Target, a DUF4280 domain-containing protein from Paenibacillus: MLGAAAAVAGMAAIGVSKPPVEDKKSYVVAGAVLVCNLGTQPTRLKMPLSHGVTIKGKAQMNVNDFVVNENIFPFGYCMSTINPEVQQNGKLDINGVKKAPCVPVITNPWLNGQHDVLIENAPALLNEGCNFCIHGGAILIDNDGQNLSGTTIVKSG

Starting design, a 66-residue minibinder: QKEKYIKLSEEQQEKATKIIRRIKEIMRDWRENQYKGDYLKFLEKQRKKVSKLRKKLLKVVFGEKQ

Here is the predicted structure of the unmutated complex.
């Protein structure tokens, strides 16, 4: 299907073949696929220093792993009409969408974690976790990362 | 760094999960259907749908406290 192929094109830019749709809750690990509804491409969740727990050799994440440029990286370009950088310095693409490079601003831990499973004193991050950028974007976990390859491998501390 | 995360009740988590899954569906539909119609109008429709659900989600998390 052409629509599915286009979705894979965006995922290929971050080294991921089309991930399967997840229909049950699961723990999130380093290498998870993140998406923003106002961003032009997905990104991969990273963990520079493990909390000391791994799943399938990948660092398990908790709800405090929301630090920009440590855990959460730019989603390509931002298409938010309320983002000052888009308003002031944004450029029109071929489709007429005004965009500027994504600079996420995320000020709260992930919501909707597994409260009774603590990873380094904070709830484990679930694939049903959610966060927000102050520029109006919803940030979601499109794949938990457990069965993906070619990710950031972080040393245990 | 004590208690920086937001603890949701079971009811809040059930409601939040449903909203989050719906947002994921909308975003996947967006990625899979980018060839339909006027791209800018389709993007605006997605933006509006997700914005409404984002507001609902924030109300579940913060607005349902007594």
């Amino acid at each position: 299907m052409l629509g599915a192929a286009a979705a894979v094109a965006g995922m290929a830019a971050i080294g991921v073949s089309k991930p399967p749709v997840e229909d049950k809750k699961s723990y999130v690990v380093a290498g998870a696929v993140l998406v923003c509804n106002l961003g032009t491409q997905p990104t991969r969740l990273k963990m520079p220093l493990s909390h000391g727990v791994t799943i399938k050799g990948k660092a398990q994440m908790n709800v405090n792993d929301f630090v920009v440029n440590e855990n959460i990286f730019p989603f390509g370009y931002c298409m938010s009409t309320i983002n000052p950088e888009v308003q002031q310095n944004g450029k029109l693409d071929i489709n007429g969408v005004k965009k500027a490079p994504c600079v996420p601003v995320i000020t709260n831990p992930w919501l909707n974690g597994q409260h009774d499973v603590l990873i380094e004193n904070a709830p484990a991050l679930l694939n049903e976790g959610c966060n927000f950028c102050i520029h109006g974007g919803a940030i979601l976990i499109d794949n938990d990362g457990q069965n993906l390859s070619g990710t950031t491998i972080v040393k245990s501390g | 760094q004590k208690e920086k995360y937001i603890k949701l009740s079971e009811e809040q988590q059930e409601k939040a999960t449903k909203i989050i899954r719906r947002i994921k569906e909308i975003m996947r539909d967006w990625r899979e259907n980018q060839y339909k119609g006027d791209y800018l109008k389709f993007l605006e429709k997605q933006r509006k749908k997700v914005s409404k659900l984002r507001k609902k989600l924030l109300k579940v998390v913060f607005g349902e406290k007594q």

The binder met the target with an N-terminal loop and two helices. The loop lay along target Pro109, Leu111 and His115. Helix 1 ran from target Asn112 past Glu128 and Leu140 to Asp142, while helix 2 covered target Val97, Met79, Asn37 and Phe132. All structures and binding outcomes here are computed predictions, with no measurements behind them. Each design made one replacement in the reference, meaning the best design so far.

## Design 1: T17Y

The T17Y variant's predicted affinity sank below that of the starting design. In helix 1, Thr17 had hydrogen-bonded to target Asn112 and rested against target Glu128. Tyrosine kept only the Glu128 contact. Binder Gln13 also lost its hydrogen bond to target Asn112, and binder Arg21 its salt bridge to target Glu128, suggesting that the bulky ring disturbed a whole polar network.

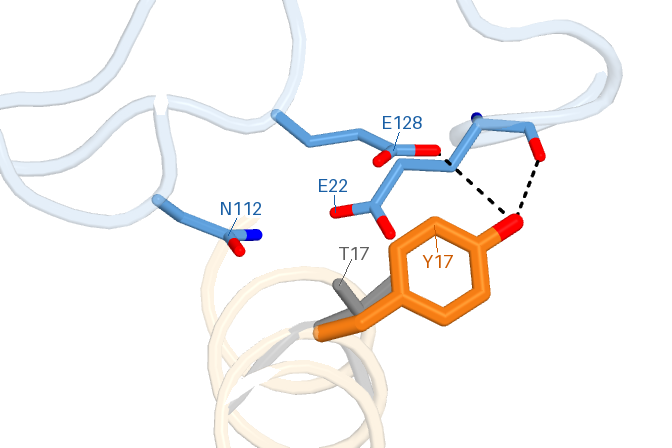
T17Y near target Glu22, Asn112 and Glu128, with the old side chain gray, the new one orange and target residues blue. Only one of the repeated predictions is pictured each time, with dashes for its possible hydrogen bonds; the text counts only contacts that most of the models share.

## Design 2: E32S

The computed verdict on E32S was reduced binding. Glu32, in helix 1, only grazed target Lys18, as did serine, and small contacts came and went elsewhere. The contacts hardly explained the drop, though losing a longer-range attraction between glutamate and lysine may have contributed.

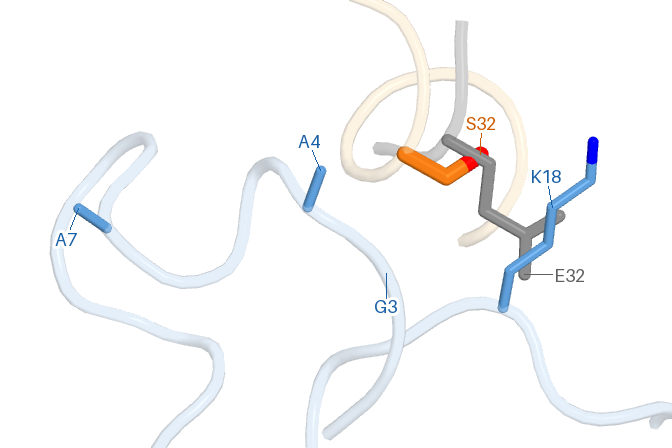
E32S with target Gly3, Ala4, Ala7 and Lys18.

## Design 3: E32H

As for E32H, the binder was predicted to bind about as well as before. Where glutamate had made little contact, histidine settled against target Ala12, Lys18 and Pro19. Packing by the ring may have made up for the lost negative charge, which serine could not do. The replacement was not carried forward.

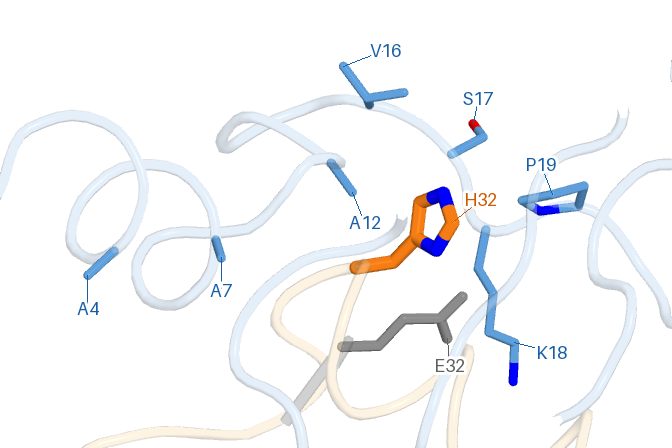
E32H among target residues including Ala12, Lys18 and Pro19.

## Design 4: Y39R

With Y39R, the modelled complex stayed about as strong as the reference. Arginine preserved this helix 2 position's contacts with target Asn95 and Val97 and added a salt bridge to target Asp93. It also brought positive charge close to target Lys99, so attraction and repulsion may have cancelled. Tyr39 stayed.

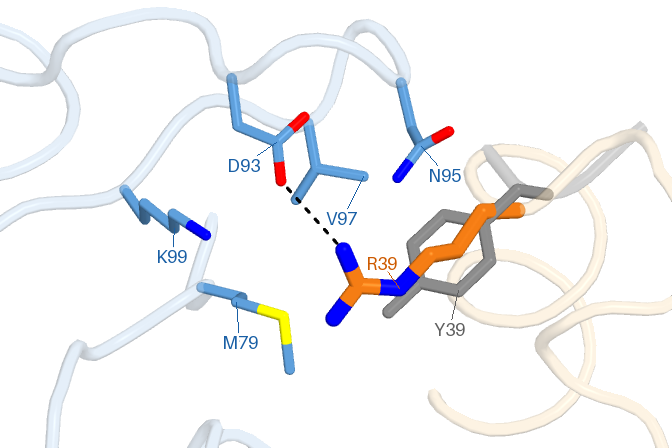
Y39R near target Asp93, Asn95, Val97 and Lys99, with the old binder laid onto the new pose.

## Design 5: E32N

All told, the E32N variant was expected to bind the target more weakly. Asparagine traded a glancing contact with target Lys18 for equally faint ones with target Ala12 and Ser17, and binder Arg47 lost its hydrogen bond to the backbone of target Met79. Like serine, asparagine offered neither glutamate's charge nor histidine's packing, a plausible reason why both fell behind.

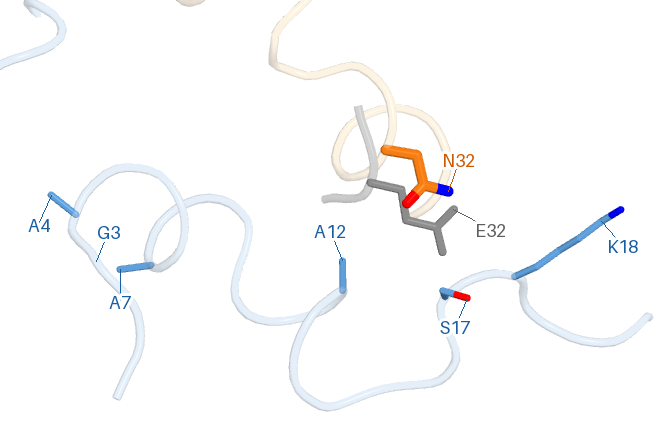
E32N with nearby target residues including Ala12, Ser17 and Lys18.

## Design 6: K24I

The K24I variant's predicted affinity fell far below that of the reference. From the middle of helix 1, Lys24 had hydrogen-bonded to the backbones of target Asn127 and Ile141 while leaning on target Leu140. Isoleucine kept the Leu140 contact, but both hydrogen bonds vanished and the binder shifted on the target. Lysine's amino group probably held the helix in place by reaching backbone carbonyls, something a hydrocarbon side chain cannot do.

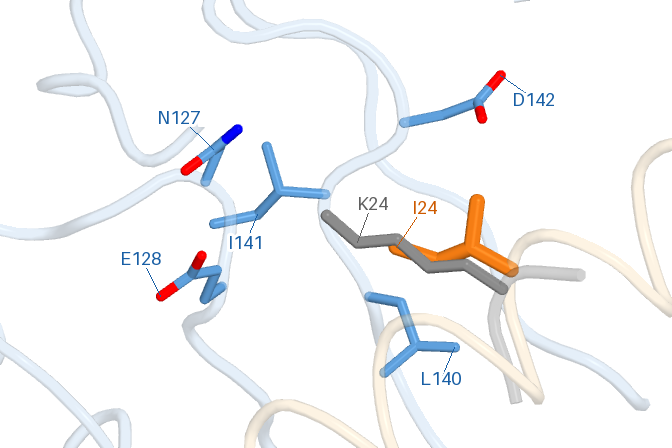
K24I with target Asn127, Glu128, Leu140, Ile141 and Asp142.

## Design 7: Y35R

The verdict on Y35R was reduced binding in the prediction. This position lay in the loop between the binder's helices, where neither tyrosine nor arginine held a consistent contact with the target. The contacts therefore left the loss unexplained.

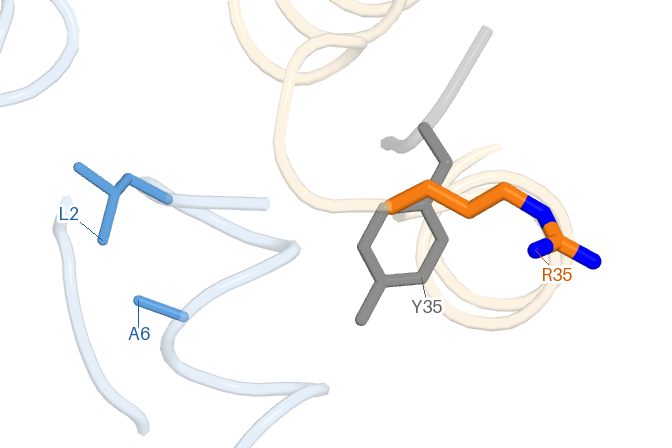
Y35R with target Leu2 and Ala6.

## Design 8: K4E

As for K4E, predicted binding ended up about where it had been. Both side chains merely brushed target Pro109 from the binder's N-terminal loop. Binder Tyr5 gained a hydrogen bond to the backbone of target Gly113, while binder Arg28 lost one to the backbone of target Asp142. Charge at this peripheral position seemed to matter little, and the starting design remained the reference.

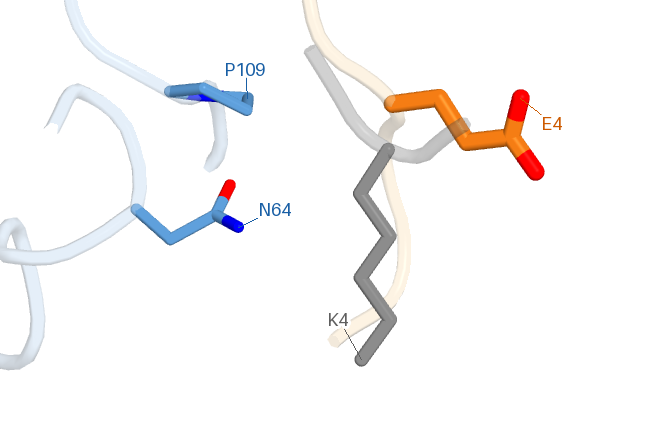
K4E with target Asn64 and Pro109.

## Design 9: Q13H

Owing to Q13H, the modelled complex strengthened, and this design became the reference. Early in helix 1, Gln13 had hydrogen-bonded to target Asn112 and the backbone of target Gly113. Histidine gave up the Gly113 bond but both bonded to and packed against Asn112. A stiffer ring that still offered hydrogen bonding may have suited this polar patch, although contacts also shifted elsewhere along both helices.

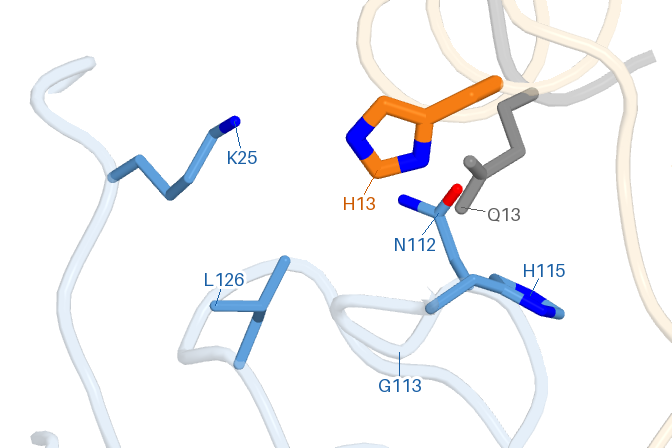
Q13H with target Lys25, Asn112, Gly113, His115 and Leu126.

## Design 10: I23M

All told, the I23M variant was predicted to bind more strongly, and it became the reference, carrying both Q13H and I23M. Isoleucine and methionine each rested on target Leu140 from helix 1. Binder His13 gained a hydrogen bond to target Lys25 while losing its packing against target Asn112. Flexible, unbranched methionine may have fitted the hydrophobic surface better, but the contacts did not establish that.

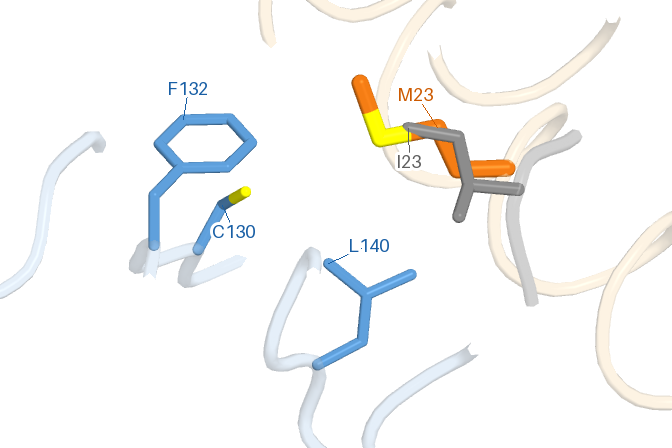
I23M with target Cys130, Phe132 and Leu140.

## Design 11: I6V

The I6V variant's computed affinity stayed roughly level with the reference. In the N-terminal loop, valine preserved both the packing against target Leu111 and the backbone hydrogen bond to target His115. Isoleucine's extra carbon appeared dispensable, but Ile6 was retained.

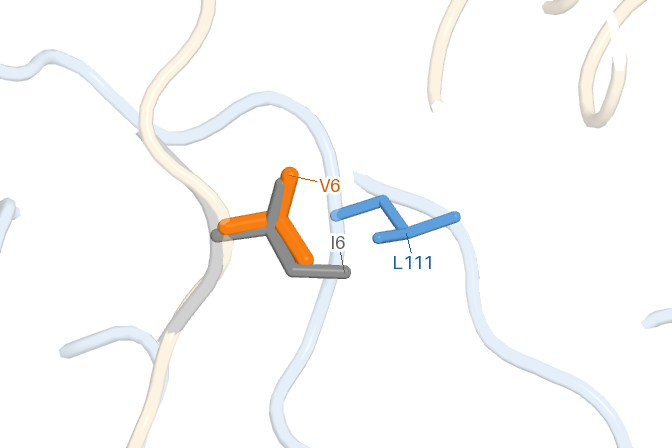
I6V beside target Leu111.

## Design 12: Y35F

The predicted verdict on Y35F was essentially unchanged binding. In the current reference, binder Tyr35 rested against target Ala6, whereas phenylalanine only skimmed target Asn95. Taken with the earlier arginine result, this suggested that the loop tolerated losing the hydroxyl better than exchanging its ring for a positive charge. Tyr35 stayed.

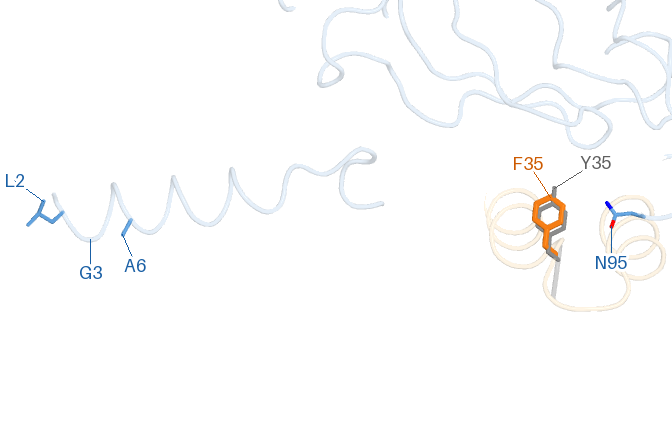
Y35F with target Leu2, Gly3, Ala6 and Asn95.

## Design 13: K7L

As for K7L, the binder was expected to bind about as well as before. Leucine lay against target His115 from the N-terminal loop, just as lysine had. That contact probably used lysine's hydrocarbon stem more than its charge, and the reference did not change.

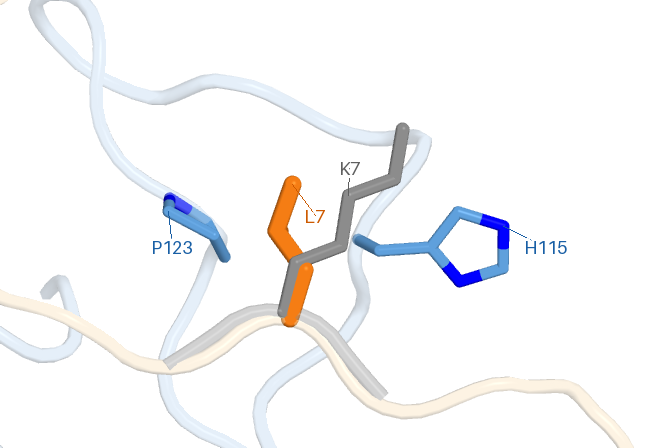
K7L with target His115 and Pro123.

## Design 14: Y39F

After Y39F, the complex held about as firmly in the prediction. Phenylalanine kept the contacts with target Asn95 and Val97 and added target Met79, while binder Leu43 lost touch with target Val97. The hydroxyl seemed unnecessary, with packing redistributed for no net gain, and the replacement was not kept.

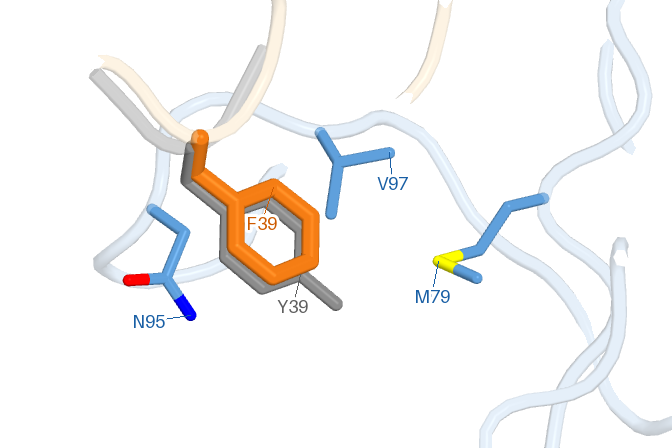
Y39F with target Met79, Asn95 and Val97.

## Design 15: K2S

Overall, the K2S variant was predicted to bind much like the reference and was not carried forward. Neither residue had a lasting target contact from this spot near the binder's N-terminus. New contacts from helix 1 to target Val21 and Asp23 brought no evident benefit.

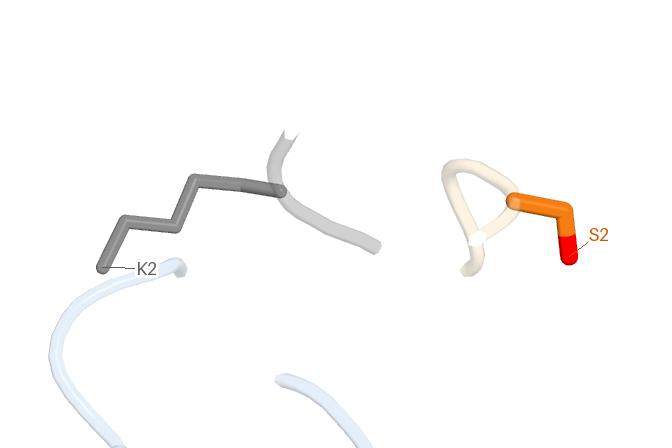
K2S with the old binder laid onto the new pose and no target residue close enough to draw.

## Design 16: R47K

The R47K variant's expected affinity remained about level with the reference. Both residues leaned on target Leu38 from helix 2. Either long, positively charged side chain apparently supplied enough hydrocarbon surface for that contact, and Arg47 stayed.

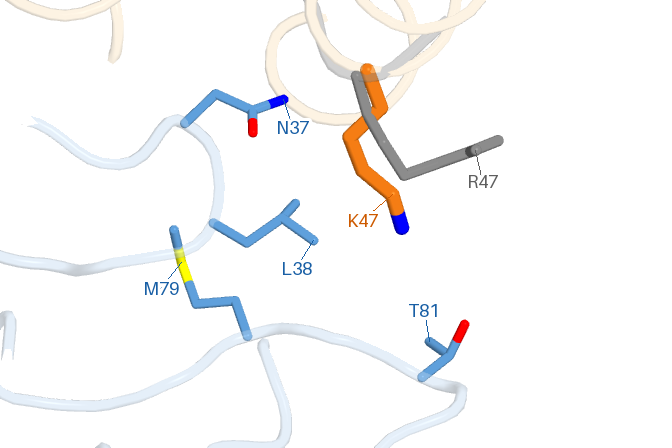
R47K with target Asn37, Leu38, Met79 and Thr81.

## Design 17: L40A

The modelled verdict on L40A was little change in binding. Leu40, in helix 2, had covered target Gly96 and Val97, while alanine scarcely reached target Asn95 and Val97. Either that packing contributed little, or new contacts offset its loss, including a hydrogen bond from binder Arg21 to the backbone of target Asp23. Leu40 was retained.

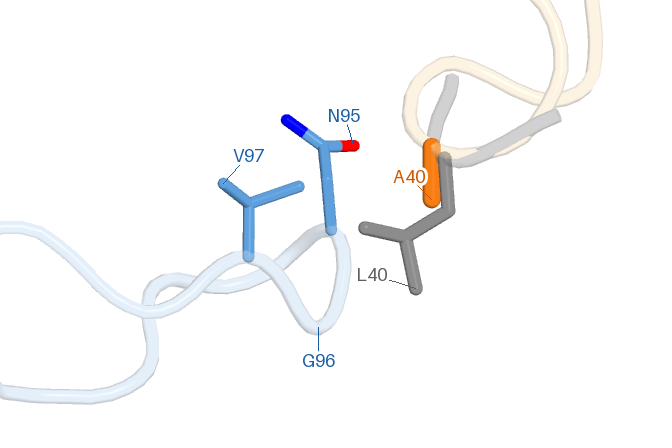
L40A with target Asn95, Gly96 and Val97.

## Design 18: K7Q

As for K7Q, computed binding ended up much as before, and the reference stood. Glutamine gave up lysine's contact with target His115, while binder Lys4 picked up one with target Pro109. Together with the leucine result, this suggested that binder position 7 asked little of its side chain.

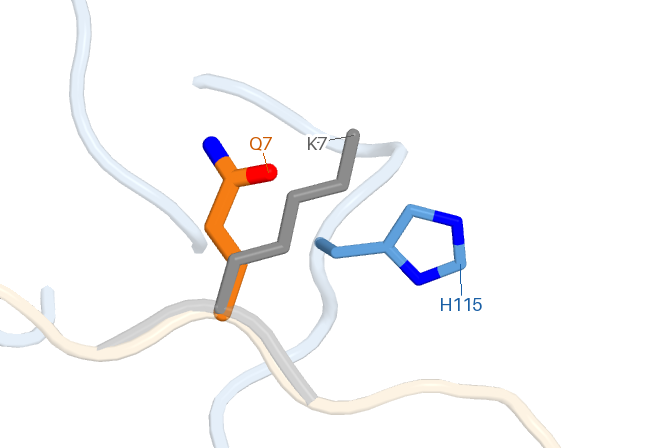
K7Q beside target His115.

## The final design and what the predictions favored

The best design was design 10, combining Q13H and I23M. It was predicted to bind far better than the start, with a confidently modelled interface.

Final sequence: QKEKYIKLSEEQHEKATKIIRRMKEIMRDWRENQYKGDYLKFLEKQRKKVSKLRKKLLKVVFGEKQ

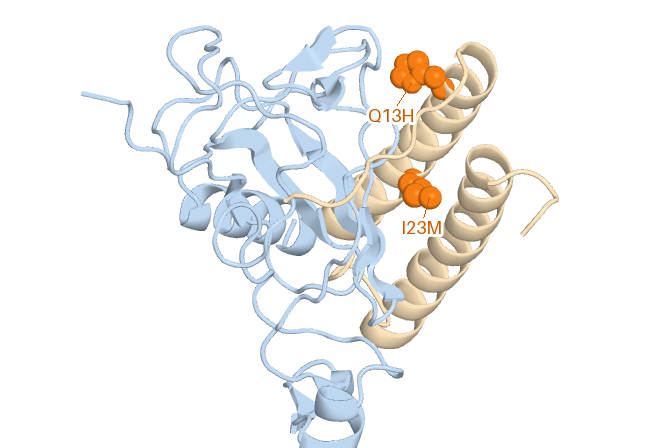
The final complex, with the target pale blue, the binder pale orange and the changed side chains, His13 and Met23, as orange spheres.

The predictions favored a binder anchored through helix 1. The clearest preference was for binder Lys24, whose long hydrogen-bond donor reached the backbones of target Asn127 and Ile141. Around it, they favored a polar ring at binder position 13 facing target Lys25 and Asn112, a small polar residue at 17 beside target Asn112 and Glu128, and a flexible hydrophobe at 23 on target Leu140. Binder Arg21, Arg28 and Arg31 formed salt bridges with target Glu128 or Asp142, and binder Met27 added packing, though these positions were never varied.

The binder's N-terminal loop and helix 2 were more forgiving where tested, accepting the replacements at positions 2, 4, 6, 7, 39, 40 and 47. Glutamate or histidine was preferred at binder position 32, and an aromatic ring at 35. The binder replacements to avoid, according to the predictions, were bulky tyrosine at 17, serine or asparagine at 32, arginine at 35 and, above all, a hydrophobe such as isoleucine in place of Lys24.